Biochemist: What is the target, and where does the binder sit?

Structural biologist: It is an Smr domain-containing protein, possibly just one domain of it. The site is a helical surface mixing polar, charged and hydrophobic side chains, and the binder lays two helices across it. All structures and binding outcomes here come from computation, not measurement.

Biochemist: The target sequence is: MQIIDLHGVSHRDVYGMIEKPCVDGDIPFVVITGKSNTMKKIVSQIVATFGLHTKEKLGNTGRLIVCEDQPTV

The 91-residue starting minibinder is: SSSFSSSAEDRELIKELKKLIKKLKRRHKKKNDEKVDKIDAVDEAADDGDGDDADEKLDKLLRELHEINKEYNKKLRKLYKLIKELEKALS

This is the structural model for those sequences.
């Protein structure tokens, strides 16, 4: 499972770093965002353009998991 | 599709499509950077002001950034598809 570390990365550079695994289909992958809600929102809107979703585990608020499947109800 | 394209014409077309991709990437980076700069300004203002108002501005800017990225993905995918078809014809 690929890990992309965005800690200390400028928001303007995020798209280029997320694009490659999304285009290549290397799903799922982990994005280390830190606690910034803005960074999490930027990542989420990017992956949404590829039809992907993000998950955040309890106790691991500095990370997003990018996946193909929506949570089932 | 044309069955009479020469290899030289196809190679030139691929070269032109790659130029268009470079221009598209530069335009996208400009639009992305402009929108991100506004997002960053809202974040900085939120530290000094009302968080509810800043959240609403941030959500609007993020929706606009999403549309910029969506349009870019659509155009880029079309250009790469054309290049792949031409490269296949050359092989």
């Amino acid at each position: 499972m690929q890990i992309i570390d965005l800690h200390g990365v400028s928001h303007r550079d995020v798209y280029g770093m997320i694009e490659k695994p999304c285009v290549d289909g290397d799903i799922p992958f982990v994005v280390i965002t830190g606690k910034s809600n803005t960074m999490k929102k930027i990542v989420s809107q990017i992956v949404a353009t590829f039809g992907l979703h993000t998950k955040e585990k309890l106790g691991n608020t500095g990370r997003l998991i990018v996946c193909e499947d929506q949570p089932t109800v | 599709s044309s069955s009479f394209s020469s290899s030289a014409e196809d190679r030139e077309l691929i070269k032109e499509l790659k130029k268009l991709i470079k221009k598209l990437k530069r335009r996208h980076k400009k639009k992305n950077d402009e929108k991100v700069d506004k997002i960053d300004a809202v974040d900085e203002a939120a530290d000094d002001g009302d968080g509810d108002d800043a959240d609403e501005k941030l959500d609007k800017l993020l929706r606009e950034l999403h549309e910029i990225n969506k349009e870019y993905n659509k155009k880029l995918r079309k250009l790469y598809k054309l290049i792949k078809e031409l490269e296949k014809a050359l092989s």

Is the Val36 to Lys variant predicted to be a poorer binder than this starting design?

Structural biologist: Yes, far poorer. Val36, on the binder's first helix, rests against the target's His11 and Arg12. With lysine, no reliable complex emerges. A long, positive side chain probably fits badly beside that arginine.

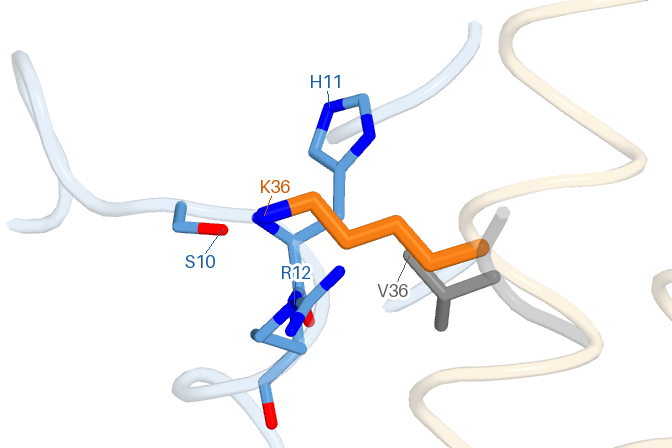
Val36 to Lys, overlaid on the earlier pose near target His11 and Arg12, with the old side chain gray, the new one orange and target residues blue. Dashes in these pictures mark polar contacts in a single prediction; a bond that most other predictions lack is treated as absent in the text.

Biochemist: Should I expect Asp43 to Leu to leave binding intact, or change it?

Structural biologist: Leave it intact, by prediction. On the first helix, Asp43 touches and hydrogen-bonds to the target's Thr38. Leucine keeps only the packing, so that bond seems dispensable. We stay with the starting design.

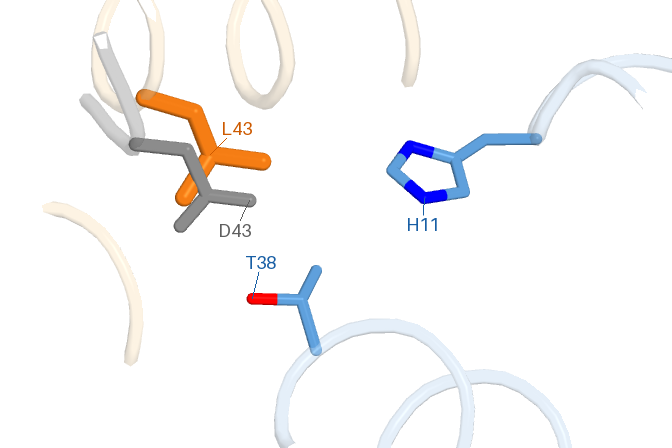
Asp43 to Leu, with target His11 and Thr38.

Biochemist: Tell me whether Asn32 to Tyr leaves predicted binding better or worse.

Structural biologist: Better. Asn32, on the first helix, hydrogen-bonds to the backbone of target Arg12. Tyrosine instead lies against the target's Arg12 and Tyr15 and bonds to the backbone at His11 and Tyr15. Its ring plausibly buries more surface while its hydroxyl supplies a polar anchor. This becomes the working design.

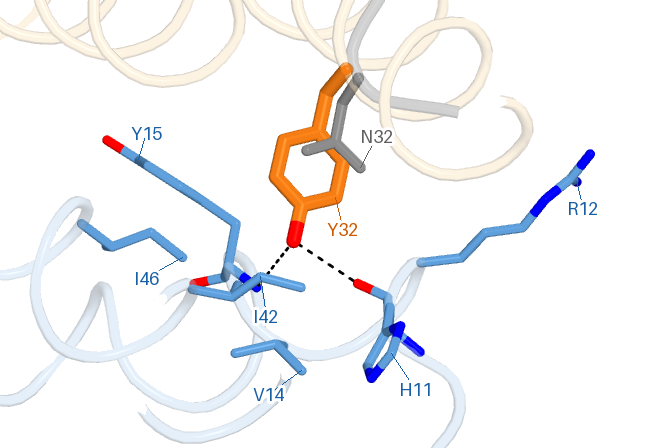
Asn32 to Tyr, with target His11, Arg12 and Tyr15.

Biochemist: Do Lys29 to Thr, Tyr32 to Val and Asn69 to Arg together strengthen binding?

Structural biologist: No, predicted binding gets much weaker, with no trustworthy placement of the binder. The variant removes Lys29, which bonds to the backbone of target Arg12, along with the Tyr32 ring. It also replaces Asn69 on the second helix, which touches target Tyr15 and bonds to target Gln45. Any of these losses could matter.

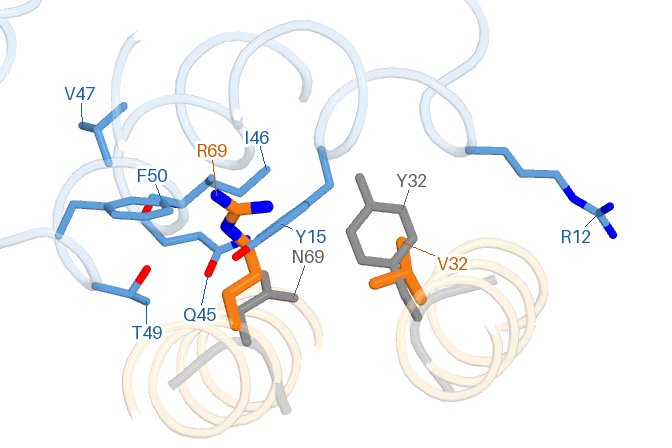
Asn69 to Arg and Tyr32 to Val, overlaid on the earlier pose near target Arg12, Tyr15 and Gln45.

Biochemist: In deciding what to keep, should we expect Arg77 to Gln to bind worse than the working design?

Structural biologist: No, about the same. Arg77, on the second helix, only grazes the target's Thr49 and Phe50, and glutamine makes no lasting contact, so there is probably little to lose. We keep arginine for now.

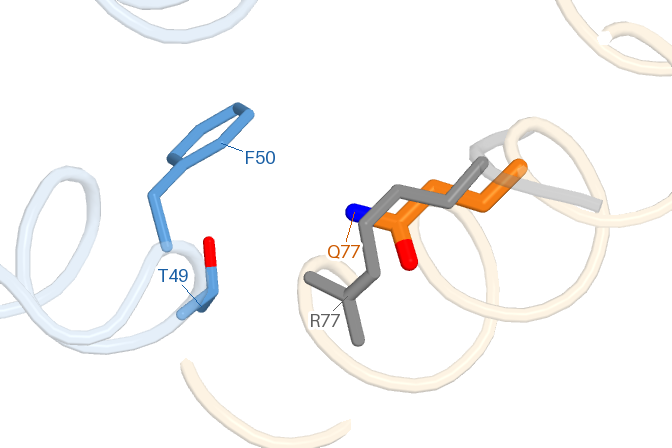
Arg77 to Gln, with target Thr49 and Phe50.

Biochemist: Is the Asn69 to Leu variant a poorer binder?

Structural biologist: Yes, poorer in the prediction. Leucine still touches target Tyr15 and adds Ile46 and Thr49, but cannot hydrogen-bond to Gln45. The binder's His28 also leaves target Tyr15 as neighbouring contacts shift. Extra hydrophobic contact apparently does not replace the small amide's fit.

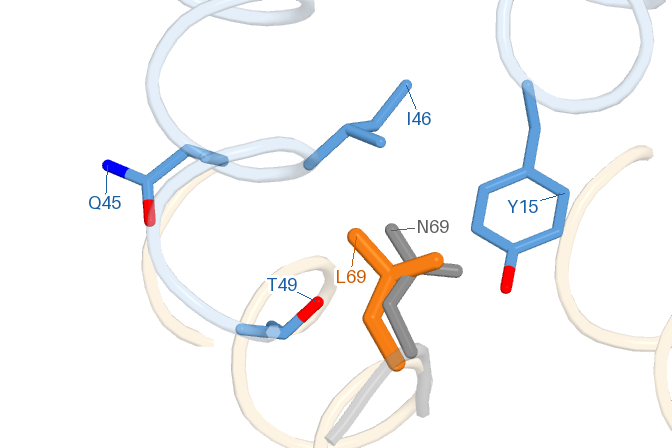
Asn69 to Leu, with target Tyr15, Gln45, Ile46 and Thr49.

Biochemist: Should I expect Lys29 to Tyr, Lys70 to Glu and Asn73 to Glu to change binding?

Structural biologist: Yes, for the worse. Tyr29 trades the backbone bond at target Arg12 for one at Gly16 and leans on Tyr15. On the second helix, position 70 just brushes target Thr49 either way. Glu73 loses asparagine's bond to that residue's backbone, though it packs against target Thr49 and Phe50. A charge beside the phenyl ring may be unfavorable, but the substitutions cannot be separated.

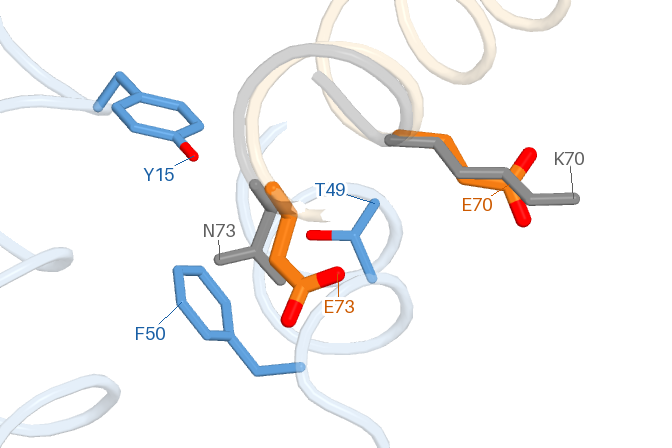
Asn73 to Glu and Lys70 to Glu, with target Thr49 and Phe50.

Biochemist: Tell me whether His28 to Phe, Leu58 to Phe and Arg77 to Pro leave binding better or worse.

Structural biologist: Worse, as modelled. Phe28, on the first helix, keeps histidine's contact with target Tyr15. Phe58, on the second, settles against target Thr38 and Lys41, where leucine hardly reaches Thr38. Pro77 makes no stable contact. The contacts offer no clear explanation, although proline may disrupt the helix.

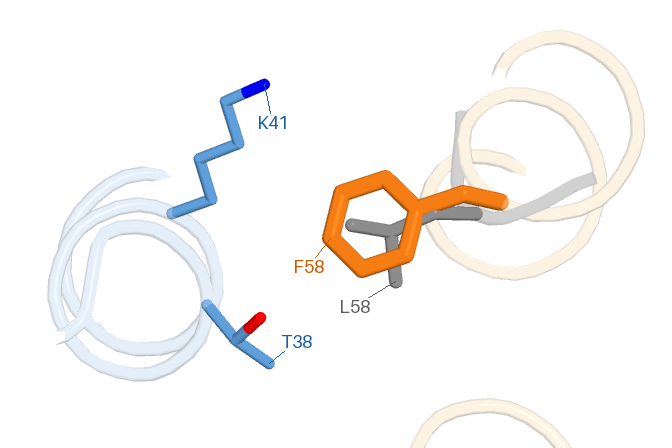
Leu58 to Phe, with target Thr38 and Lys41.

Biochemist: Do Leu65 to Ile, Tyr72 to Arg and Tyr80 to His strengthen binding?

Structural biologist: No, computed binding is much weaker. All lie on the second helix. Tyr72 touches target Tyr15 and hydrogen-bonds to Glu19; arginine keeps both partners, bonding to Tyr15 and forming a salt bridge with Glu19. Ile65 loses leucine's contact with target Gln45, and position 80 has no consistent contact either way. Losing Leu65 or the ring at 72 may outweigh the salt bridge.

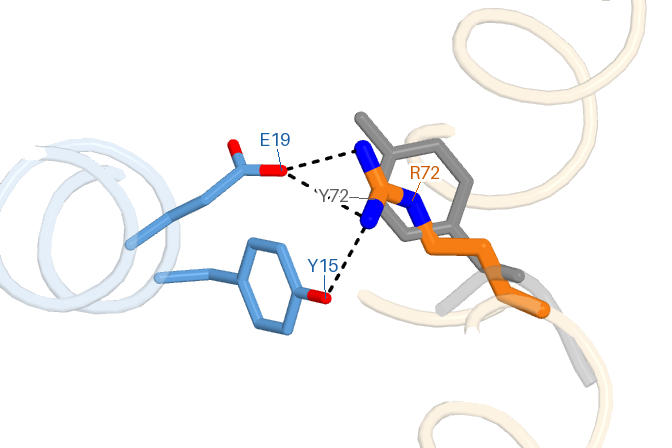
Tyr72 to Arg, with target Tyr15 and Glu19.

Biochemist: Should a variant with Tyr32 to Trp, Asp43 to Ile and Asn69 to Phe bind worse than the working design?

Structural biologist: Yes, far worse by prediction, and no dependable pose appears. It gives up the tyrosine hydroxyl and the side chains bonding to target Thr38 and Gln45. Larger rings at 32 and 69 might crowd target Tyr15 from both helices, but no single cause is isolated.

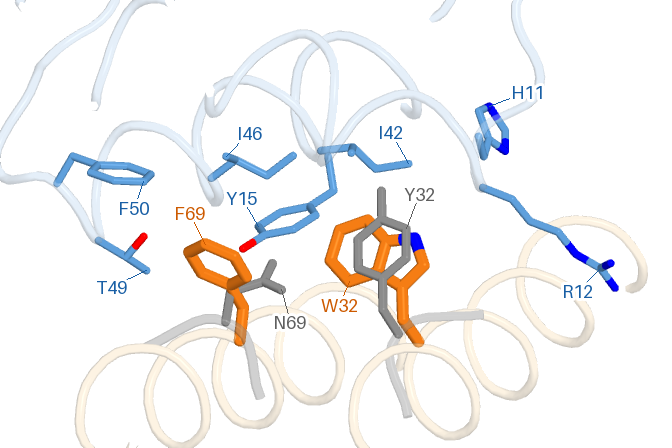
Tyr32 to Trp and Asn69 to Phe, with target His11, Arg12, Tyr15 and Ile46.

Biochemist: Is the Asn69 to His variant a poorer binder?

Structural biologist: Yes, it is predicted to be far poorer. Like leucine, histidine contacts target Tyr15, Ile46 and Thr49 without bonding to Gln45. The binder's Leu65 and Asn73 also lose their packing on target Gln45 and Phe50, respectively. Polarity alone seems insufficient; asparagine's size and geometry probably matter.

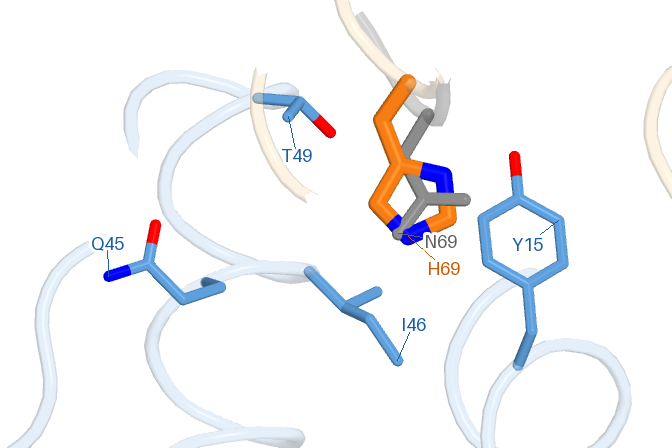
Asn69 to His, with target Tyr15, Gln45, Ile46 and Thr49.

Biochemist: Should I expect Asp40 to Val, Leu58 to Phe and Leu62 to Asn to leave binding intact?

Structural biologist: No, expect it to worsen. Val40, on the first helix, touches target His11 but loses aspartate's hydrogen bond to it. On the second, Leu62 covers target Lys41 and Ile42, whereas asparagine scarcely reaches Lys41. Phe58 again meets target Thr38 and Lys41, apparently without making up for those losses.

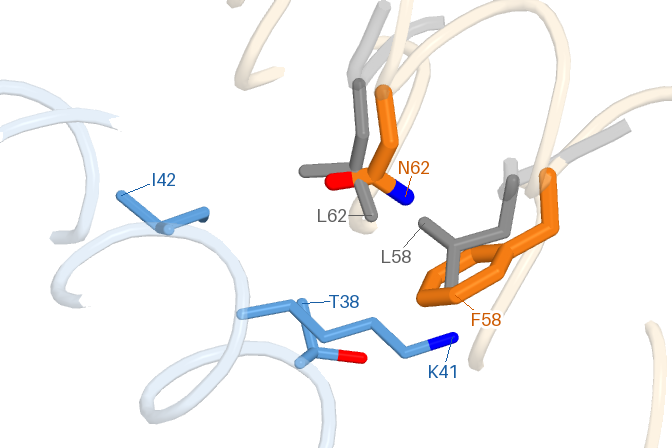
Leu62 to Asn and Leu58 to Phe, with target Thr38, Lys41 and Ile42.

Biochemist: Tell me whether Leu65 to Phe leaves binding better or worse.

Structural biologist: Worse, the prediction says. Leucine touches target Gln45, and phenylalanine extends to Ile42 and Ile46 as well. However, the binder's Asn69 loses its bond to target Gln45, and binder His66 changes how it bonds there. The bulkier ring probably disturbs this polar network.

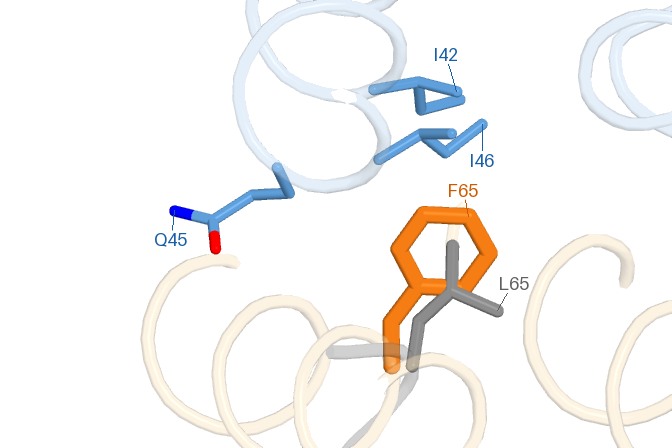
Leu65 to Phe, with target Ile42, Gln45 and Ile46.

Biochemist: Do Glu34 to Ala, Asp43 to Leu and Tyr72 to His strengthen binding?

Structural biologist: No, predicted binding stays about the same, so none is adopted. Position 34, on the first helix, has no persistent target contact, and Leu43 again rests on target Thr38. His72 preserves tyrosine's packing on target Tyr15 and its bond to Glu19, suggesting that either polar ring can serve.

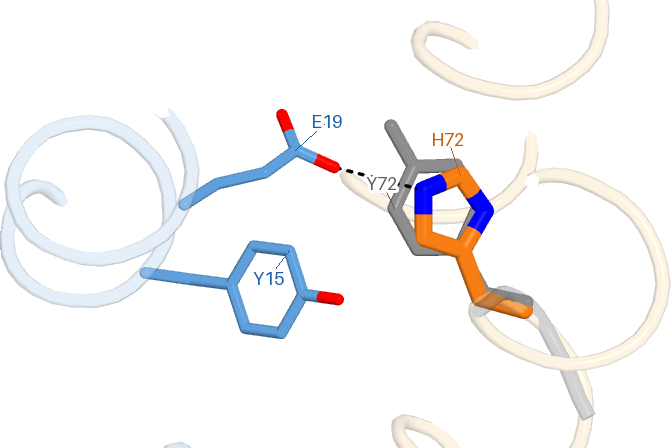
Tyr72 to His, with target Tyr15 and Glu19.

Biochemist: Should Tyr32 to Gln bind worse than the working design?

Structural biologist: Yes, it is expected to bind worse. Glutamine still touches target Tyr15, but loses the packing on Arg12 and both backbone bonds. A flexible amide seems a poor substitute for a broad ring with a well-placed hydroxyl.

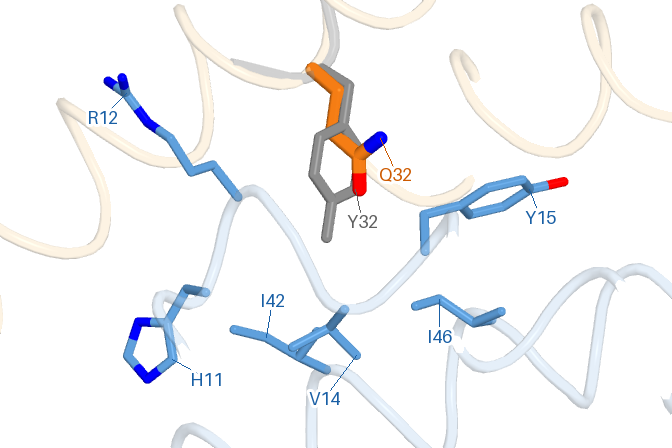
Tyr32 to Gln, with target His11, Arg12 and Tyr15.

Biochemist: Is the variant with Asp43 to Leu, Asn73 to Val and Arg77 to Met a poorer binder?

Structural biologist: No, it is predicted to be better, and all three substitutions enter the working design. Leu43 keeps contact with target Thr38. Val73 gives up the backbone bond to target Thr49 but packs against Thr49 and Phe50, while Met77 lightly touches target Val23 and Phe50. The binder's His66 gains a bond to target Gln45. Leu43 alone makes little difference, so nonpolar residues near Phe50 plausibly help, though neither is tested separately.

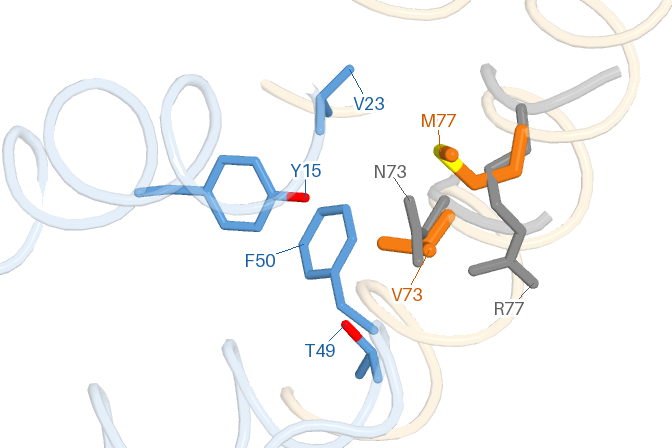
Asn73 to Val and Arg77 to Met, with target Val23, Thr49 and Phe50.

Biochemist: Which design is best overall?

Structural biologist: That one, carrying Tyr32, Leu43, Val73 and Met77. It is predicted to bind far better than the start, with a confidently modelled interface. Its sequence is: SSSFSSSAEDRELIKELKKLIKKLKRRHKKKYDEKVDKIDAVLEAADDGDGDDADEKLDKLLRELHEINKEYVKKLMKLYKLIKELEKALS

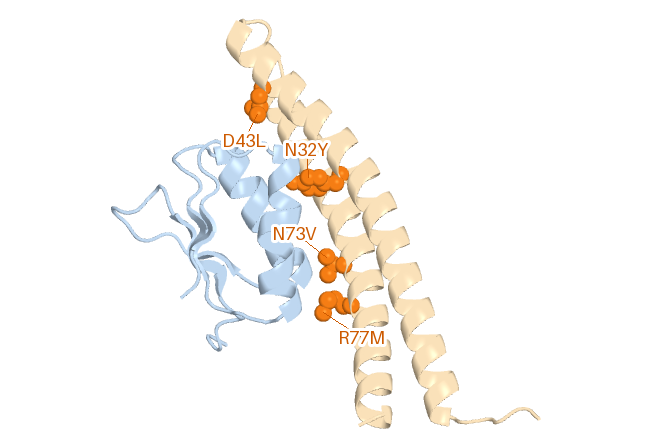
The final complex, with the target pale blue, the binder pale orange and side chains that differ from the start as orange spheres.

Biochemist: What does this target want from a binder?

Structural biologist: On the binder's first helix, the predictions favor tyrosine at 32 and compact, nonpolar valine at 36, against the target's His11, Arg12 and Tyr15 patch. Binder Asp37 and Asp40 supply acidic partners for target Arg12 and His11, though neither is tested alone. Position 43 accepts aspartate or leucine.

On the second helix, they favor Leu65 and Asn69, which join His66 around target Gln45, with Leu62 against target Lys41. A polar ring at 72 suits target Tyr15 and Glu19, and nonpolar residues at 73 and 77 appear to suit the area around target Phe50.

They argue against lysine at 36, glutamine at 32, phenylalanine at 65, and leucine or histidine at 69. Added contacts seem a poor trade when they cost Asn69's hydrogen bond to the target's Gln45.